Designing a nanobody against a Caldilineaceae monooxygenase

The target is a protein annotated as an antibiotic biosynthesis monooxygenase, from a Caldilineaceae bacterium. The sequence used here may be a single domain of it.

Target sequence: MIIIGGDMKIKVEHRADAIAAFVAMQQASQAEEGCITYVFSADLEAEDTIHLFEIWEDTETLAAHGQTAHMAAFREKMANYRISANIGRYSAEPAS

The binder is a 122-residue nanobody (VHH), numbered sequentially along its chain rather than by an antibody scheme.

Starting nanobody: QVQLVESGGGLVQPGGSLRLSCAASGFTGSFQAMGWYRQAPGKQRELVARFKSGGIIFYADSVKGRFTISGDNAKNTVYLQMNSLKPEDTAVYYCNAIYLSFGGGLRIYQYWGQGTQVTVSS

The predicted pose of the binder on its target:
């Protein structure tokens, strides 16, 4: 399984529009074949910070996620709203 | 010890229906996802349908409109209603479950059933 985790900093003046884009991206991604978990979360203290947590079945389904129309639309919108990102990718074996 | 127990497989004619059930035993939490994979002879195992926490559902294109997945997260049980069955649906069907534990860090548990045979033949 593949884990994606980290955060993004967004332009606070665009926060409402950025949240709408995150929600749309989250909903579309959660419907994908290999998506186990996909969530964006607002930071409790830093209003410019959005956290992400994703679990994908394998590298193939994560690669397919990168090629979706909703990913392309999300990247286009985030070019206007995102300041930076700190995102890690990790391979994981099931504990059982 | 956690075990997934499938039931409901069998032999049916084309156009027939079957209902698969999968229940977890030895487990008291809630699964992040439960679903069905199938494997036909000489083919790779493929995801058929998945029922996720929050009621999010996936279907493979080959079964959309014919198969319906449902679940009861409180009972850790998942069902697959298979209608309009075709010879191409002939396979061993495996129940799968994924549990996320956050105690002492993130742990991902994956469980498989023993499989149930579905045969669609005249």
């Amino acid at each position: 399984m593949i884990i994606i985790g980290g955060d993004m900093k967004i332009k606070v003046e665009h926060r409402a529009d950025a949240i709408a884009a995150f929600v749309a991206m989250q909903q579309a991604s959660q419907a994908e074949e290999g998506c186990i978990t996909y969530v964006f979360s607002a930071d409790l203290e830093a209003e410019d910070t959005i956290h992400l947590f994703e679990i994908w079945e394998d590298t193939e389904t994560l690669a397919a996620h990168g090629q979706t129309a909703h990913m392309a639309a999300f990247r286009e919108k985030m070019a206007n709203y995102r300041i930076s990102a700190n995102i890690g990718r990790y391979s994981a074996e099931p504990a059982s | 010890q956690v075990q997934l127990v499938e039931s409901g497989g069998g032999l049916v004619q084309p156009g027939g229906s079957l209902r698969l059930s999968c229940a977890a035993s030895g487990f008291t939490g809630s699964f992040q996802a439960m679903g069905w994979y199938r494997q036909a002879p000489g083919k790779q195992r493929e995801l058929v349908a998945r029922f996720k926490s929050g009621g999010i559902i996936f279907y493979a294109d080959s079964v959309k409109g014919r198969f319906t997945i449902s679940g009861d997260n409180a009972k850790n049980t998942v069902y697959l209603q298979m209608n309009s069955l075709k010879p191409e649906d002939t396979a061993v069907y495996y129940c799968n479950a994924i549990y996320l534990s956050f105690g002492g860090g993130l742990r991902i548990y994956q469980y498989w059933g023993q499989g149930t045979q579905v045969t669609v033949s005249s």

The site on the target spans strand residues M1, I3, I36, T37, F53 and I55, helix residues Q30 and A31, the loop from E32 to C35, loop residue E57, and the tail from P94 to S96.

All structures and binding outcomes here are predictions, with no affinity measurements behind them. Each variant is made from the incumbent, the best design so far, and ranked against it. Mutations are always in the nanobody.

Q: In the starting design, CDR3 residue I108 lies against target M1, I3 and I55 and forms a backbone-to-backbone hydrogen bond with target A95. Its neighbor Y109 rests on target A95 and S96. How does I108→T/Y109→R fare?

A: It ranks far lower, and no reliable binding pose emerges. Threonine is smaller and more polar than isoleucine, and arginine replaces a flat ring with a flexible, charged chain. Both plausibly suit these largely nonpolar surfaces less well.

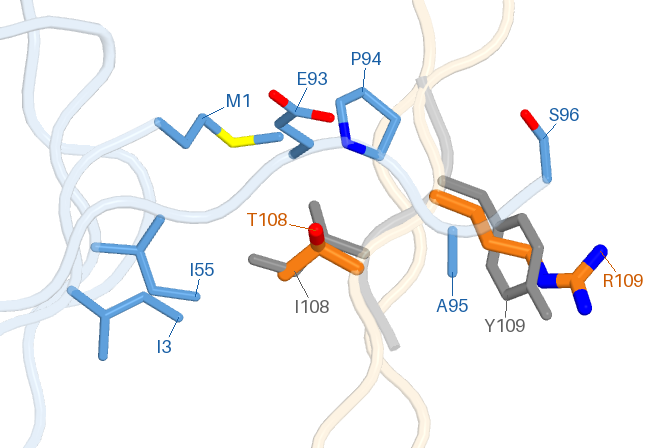
I108→T/Y109→R near target M1, I3, I55, A95 and S96, with old side chains in gray, new ones in orange and target residues in blue. Here and below, any dashes link polar atoms that lie close in one sampled model; a bond that most other predictions lack is treated as absent in the text.

Q: Also in CDR3, L100 touches target I55, while Y111 only grazes target S96. What comes of L100→M/Y111→F?

A: The variant ranks lower and cannot be placed with confidence. Methionine may fit I55 less snugly than branched leucine, though the lost tyrosine hydroxyl could also matter.

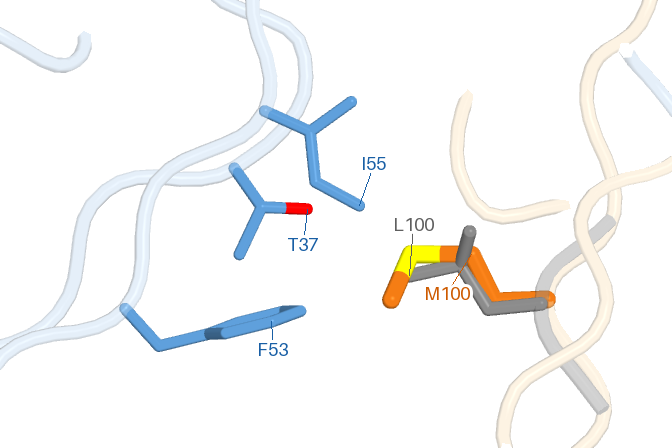
L100→M beside target T37, F53 and I55.

Q: I56 in CDR2 meets target Q30, and L106 in CDR3 meets target F53. Where does I56→V/L106→Y land?

A: Far below the incumbent, with its pose uncertain. Valine removes only a methyl group, whereas tyrosine may bring a polar hydroxyl into a greasy patch. That makes position 106 a suspect, but the mutations are not tested apart.

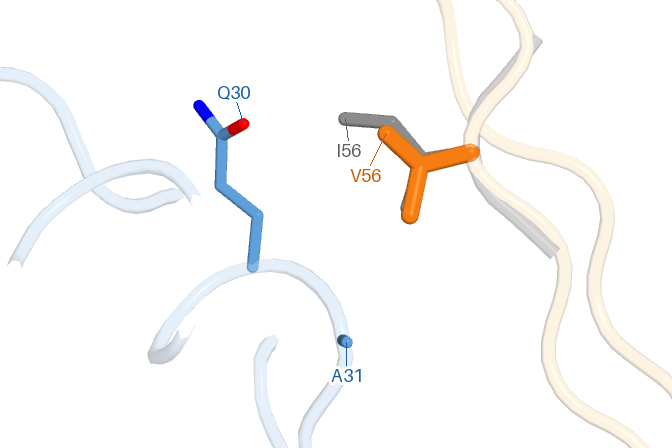
I56→V beside target Q30 and A31.

Q: Q32 in CDR1 hydrogen-bonds to target T37 and to the backbone of target I36. F58 in CDR2 leans on target E33. What does Q32→R/F58→Y do?

A: The ranking holds about level, and the incumbent stays. R32 keeps the bond to T37 but loses the one to I36, while Y58 stays against E33 and adds a hydrogen bond to it. The gain and loss may cancel, or neither may matter much.

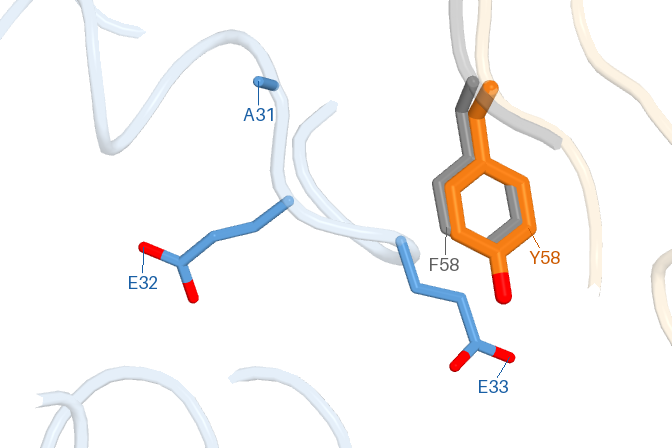
F58→Y beside target A31, E32 and E33.

Q: Q32→G/I108→V shortens both the hydrogen-bonding partner of target I36 and T37 and the side chain against target M1, I3 and I55. How does it compare?

A: It ranks much lower, without a dependable pose. Glycine has no side chain to bond with and can loosen a loop, and valine probably fills less of the hydrophobic patch. Either could account for the drop.

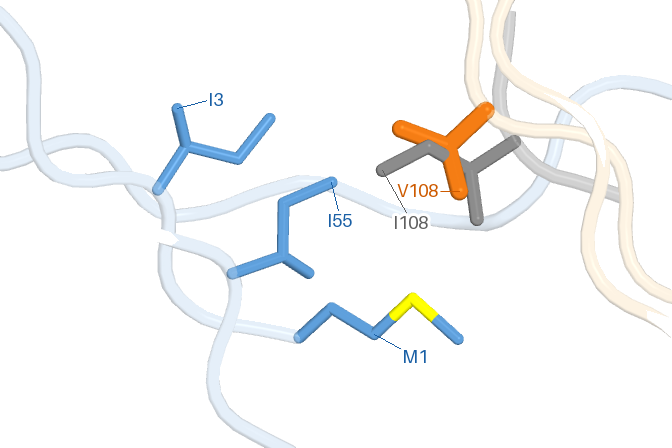
I108→V beside target M1, I3 and I55.

Q: R50 in CDR2 forms a salt bridge with target E57 and a hydrogen bond to the backbone of target E33. F58 also contacts E33, and Y111 brushes target S96. What happens with R50→S/F58→L/Y111→F?

A: The design falls far down the ranking, and its placement becomes unclear. Serine has neither the charge nor the reach of arginine, so the missing salt bridge is a likely cause. Losing the ring at 58 or the hydroxyl at 111 may contribute.

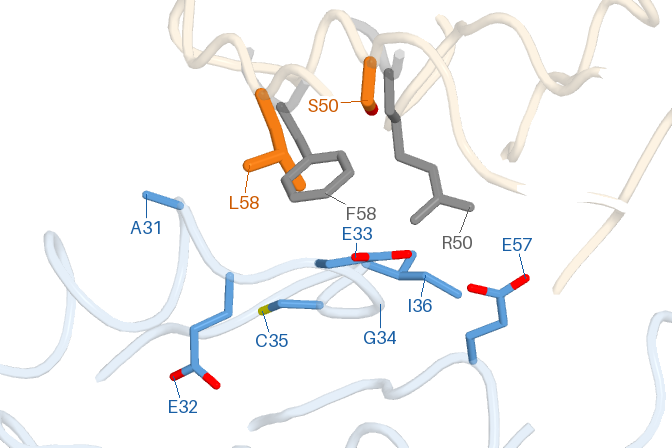
R50→S/F58→L near target E33, I36 and E57.

Q: The nanobody's I57, in CDR2, has no consistent contact with the target, while I98 in CDR3 sits against target M1 and I36. How does I57→Q/I98→L rank?

A: Much lower, with no trustworthy pose. Leucine is the same size as isoleucine but branches differently, which might disturb the fit, and position 57 might support CDR2 indirectly. The contacts alone do not explain so large a fall.

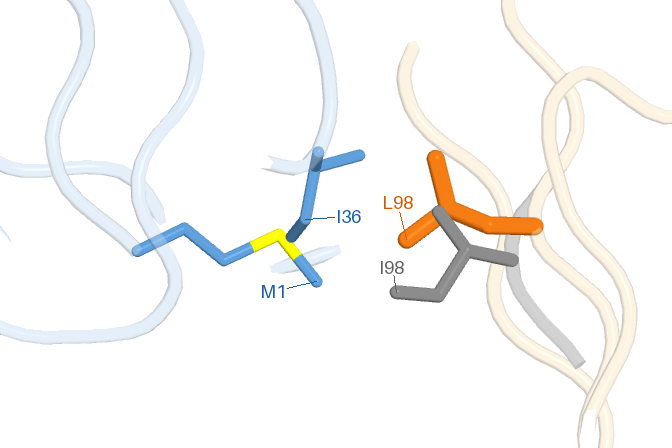
I98→L beside target M1 and I36.

Q: L106 touches target F53. Further along CDR3, Q110 lies against target P94 and makes a backbone hydrogen bond with target S96. What is the effect of L106→F/Q110→D?

A: The variant ranks about even and is not kept. F106 reaches target I3 as well as F53, and D110 retains both of glutamine's contacts while adding target M1. Extra contacts evidently do not guarantee a higher rank.

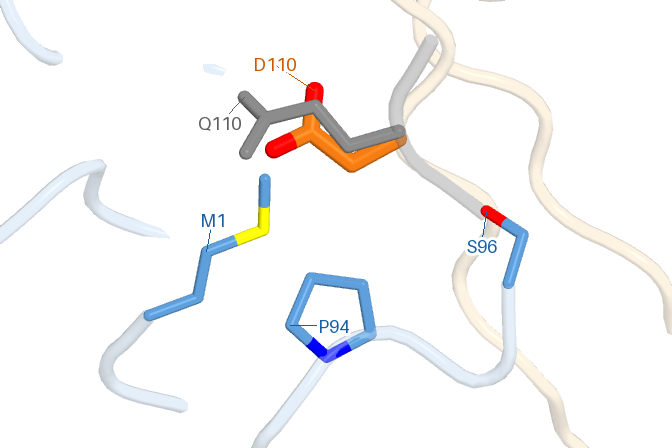
Q110→D beside target M1, P94 and S96.

Q: L106→F/Y109→S pairs the same mutation next to target F53 with a change to the tyrosine on target A95 and S96. Where does this pair stand?

A: It ranks lower, and the model cannot settle on a pose. Since F106 is tolerated in the previous variant, suspicion falls on S109, which offers little surface to lay against the target's tail.

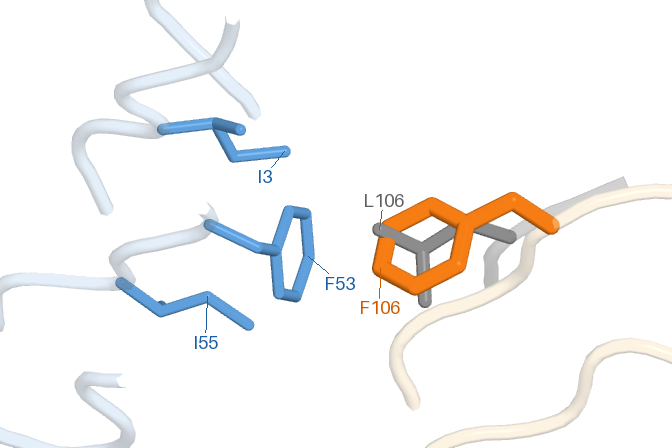
L106→F beside target I3, F53 and I55.

Q: L106→G/Y109→A again alters the residues facing target F53 and target A95 and S96. What is the result?

A: A far lower rank follows, with no convincing pose. Both mutations strip away nonpolar surface, and another glycine directly after the nanobody's G103 to G105 probably makes CDR3 floppier too.

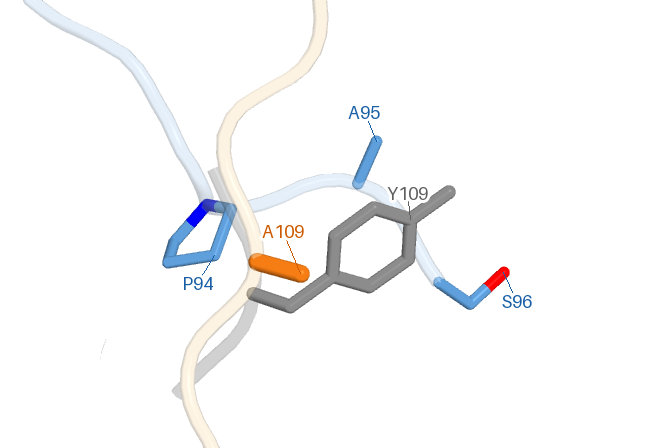
Y109→A beside target P94, A95 and S96.

Q: Q32 bonds to target I36 and T37, and Q110 meets target P94 and S96. How does Q32→E/Q110→L compare?

A: There is little change in rank, so the starting design remains the incumbent. The nanobody's E32 bonds to T37 but not to I36, as arginine does. L110 keeps the P94 contact and the bond to S96, and adds target M1. A bond made through the backbone could explain why both aspartate and leucine are accepted there.

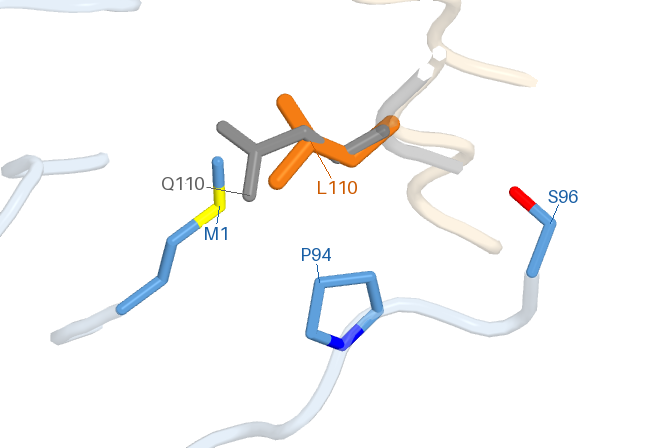
Q110→L beside target M1, P94 and S96.

Q: F58 rests against target E33, and L106 against target F53. What does F58→W/L106→F bring?

A: It ranks higher and becomes the incumbent. W58 and F106 keep the same partners, and the nanobody's R107 now touches target A95. Larger rings probably cover these surfaces more fully. F106 brings no gain in its earlier pairings, which hints at W58 or the combination, but neither mutation is tested alone.

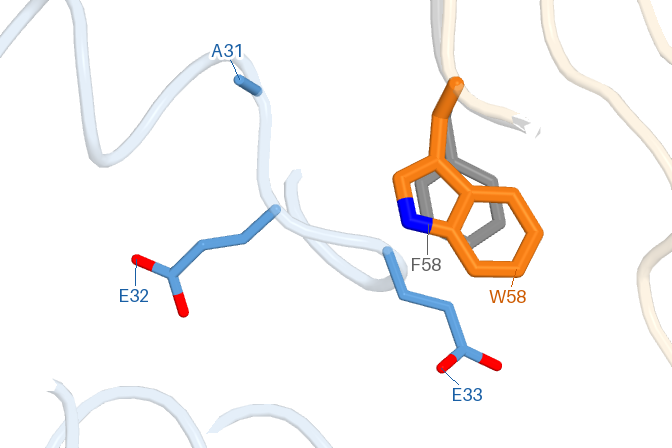
F58→W beside target A31, E32 and E33.

Q: The incumbent now has F106 on target F53. I108 still meets target M1, I3 and I55 and bonds to the backbone of target A95. How does F106→I/I108→D fare?

A: The rank drops steeply, and the pose is no longer reliable. Aspartate would put a charge among hydrophobic side chains, which is usually costly, and isoleucine gives up the ring next to F53.

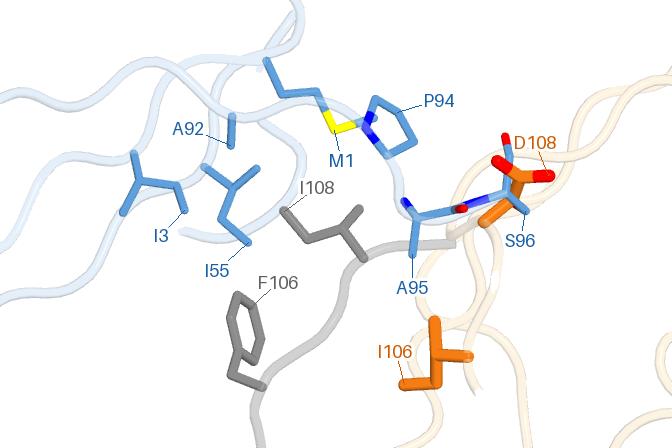
F106→I/I108→D laid onto the earlier design's pose, near target M1, I3, I55 and A95.

Q: In this incumbent, Q32 lies against target I36 and bonds to its backbone. Y109 covers target A95 and S96, and Y111 skims S96. What comes of Q32→A/Y109→L/Y111→V?

A: This variant ranks far lower and has no clear placement. Alanine cannot make glutamine's side-chain hydrogen bonds, and CDR3 loses two rings. The result fits a preference for an aromatic residue at 109, though the blame cannot be divided.

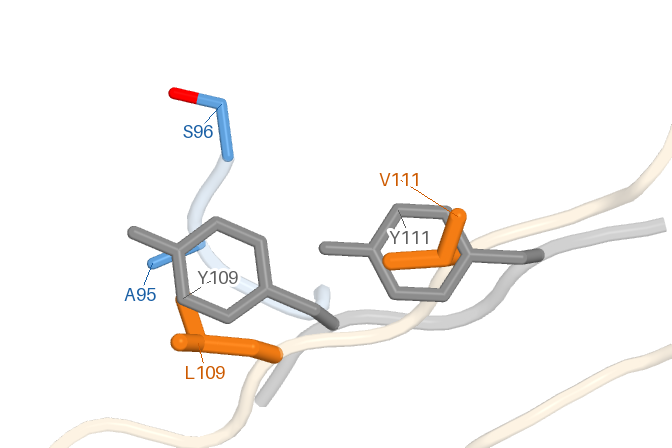
Y109→L/Y111→V beside target A95 and S96.

Q: R107 in CDR3 touches target A95, and Q110 touches target P94. Where does R107→K/Q110→F rank?

A: Far beneath the incumbent, again without a credible pose. Position 110 accepts aspartate and leucine in the starting design, so a rigid ring may be too bulky there, or lysine may be a poor stand-in for arginine. The contacts do not decide it.

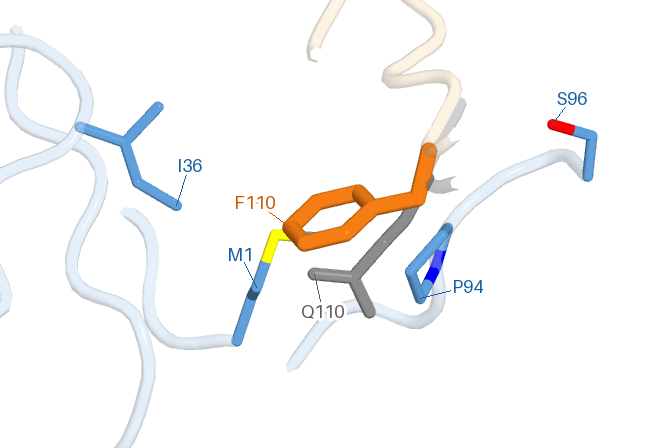
Q110→F near target M1, I36, P94 and S96.

Q: W58→F/I108→M restores the original residue against target E33 and changes the one facing target M1, I3 and I55. What happens?

A: It ranks much lower, and its pose is in doubt. The reversal at 58 may cost something, but the starting design has a defined interface with phenylalanine there. That points toward M108, which is hydrophobic yet lacks the β-branch that helps isoleucine favor an extended backbone.

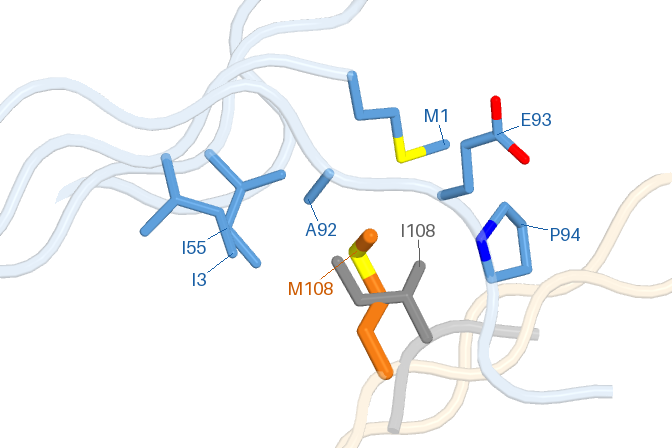
I108→M near target M1, I3, I55 and P94.

Q: K52 in CDR2 hydrogen-bonds to the backbones of target Q30 and C35, while F102 in CDR3 makes no lasting contact with the target. How does K52→L/F102→W compare?

A: The variant ranks higher, and both mutations are carried forward. L52 gives up the hydrogen bonds and lies against target I36, and W102 reaches target F53. In addition, the nanobody's R50 now touches I36 and its I56 touches target A31. The added nonpolar contact seems to outweigh the lost bonds, perhaps because lysine must shed water to make them. Either mutation could be driving the gain.

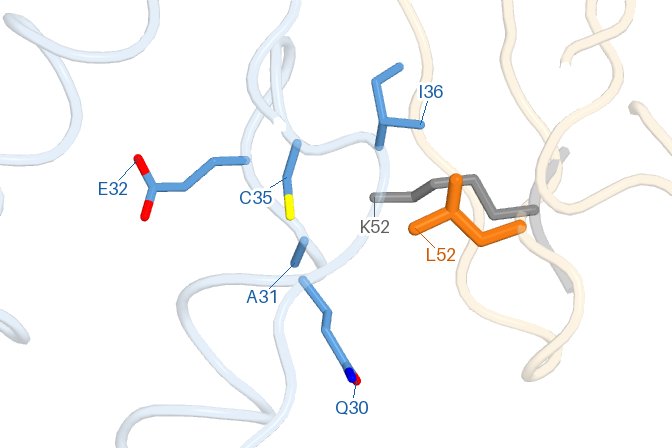
K52→L beside target Q30, C35 and I36.

Q: I56 now meets target Q30 and A31, I98 meets target M1 and I36, and Y109 meets target A95 and S96. What is the effect of I56→A/I98→Y/Y109→W?

A: It ranks higher and takes over as incumbent. Y98 keeps M1 and I36 and adds a hydrogen bond to target E57, while W109 sets a broader ring on A95 and S96. A56 retains only Q30, but the nanobody's L52 gains Q30 and its W58 gains A31. The smaller residue may let its neighbors settle closer, although each mutation's share is unknown.

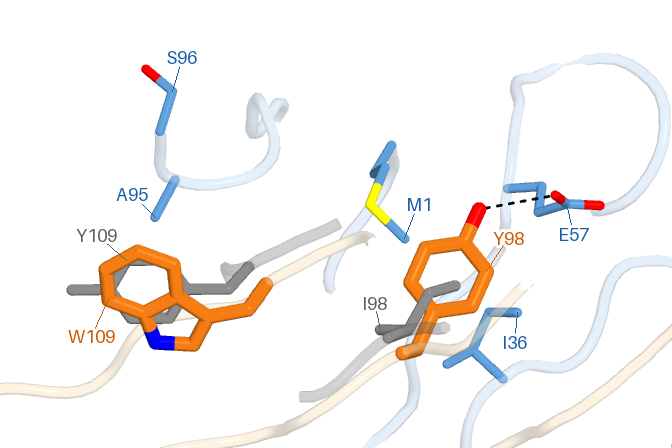
I98→Y/Y109→W near target M1, I36, E57, A95 and S96.

Q: L52 lies against target Q30 and I36. Y98 touches target M1 and I36 and hydrogen-bonds to target E57. How does L52→A/Y98→F fare?

A: It ranks far lower, so the incumbent stands. A52 makes no consistent contact, F98 keeps M1 and I36 but cannot bond to E57, and the nanobody's W102 loses target F53. Leucine's reach, the tyrosine hydroxyl or both probably help seat the wider interface.

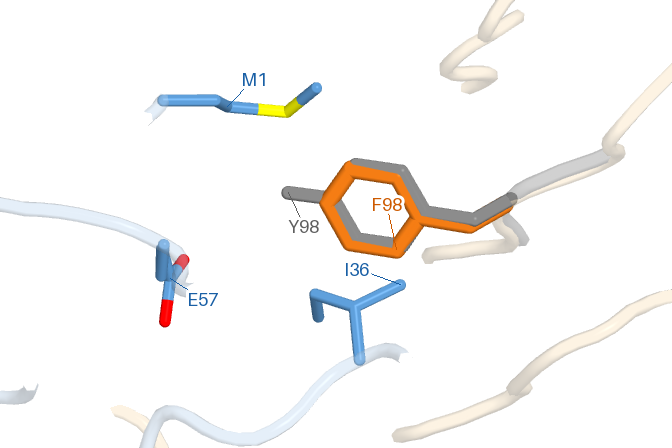
Y98→F beside target M1, I36 and E57.

The best design overall carries K52→L/I56→A/F58→W/I98→Y/F102→W/L106→F/Y109→W. It ranks far higher than the starting nanobody, and its interface is predicted with confidence.

Final nanobody: QVQLVESGGGLVQPGGSLRLSCAASGFTGSFQAMGWYRQAPGKQRELVARFLSGGAIWYADSVKGRFTISGDNAKNTVYLQMNSLKPEDTAVYYCNAYYLSWGGGFRIWQYWGQGTQVTVSS

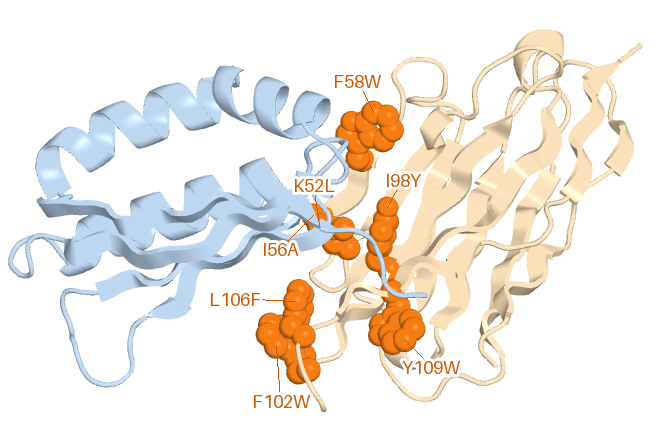
The whole final complex, with the target in pale blue, the nanobody in pale orange and side chains that differ from the start as orange spheres.

The predictions favor a binder that covers the target's hydrophobic strands with well-fitting nonpolar side chains. Isoleucine at 108 appears central, meeting target M1, I3 and I55 while its backbone pairs with target A95. Every variant that replaces it, whether with threonine, valine, aspartate or methionine, ranks far lower, though each carries another mutation. Nearby, the favored nanobody residues are L100 on target I55, W102 on target F53 and F106 on both. Along the target's tail, they are R107 and a large aromatic residue at 109.

Around target Q30 to I36, the predictions favor leucine at 52, alanine at 56 and tryptophan at 58. Target E57 is met by polar partners: a salt bridge from R50 and hydrogen bonds from framework residue Y37 and from Y98. Framework residue L47 rests against target E33. Position 32 appears to need a long polar side chain near target I36 and T37, with glutamine, arginine and glutamate all tolerated. Position 110 accepts glutamine, aspartate or leucine.

The predictions argue against changing I108, removing the ring at 109, putting glycine or tyrosine at 106, shrinking 32 or 52 to a minimal side chain, and taking partners away from target E57. Because every variant combines mutations, these preferences are inferences from the overall pattern.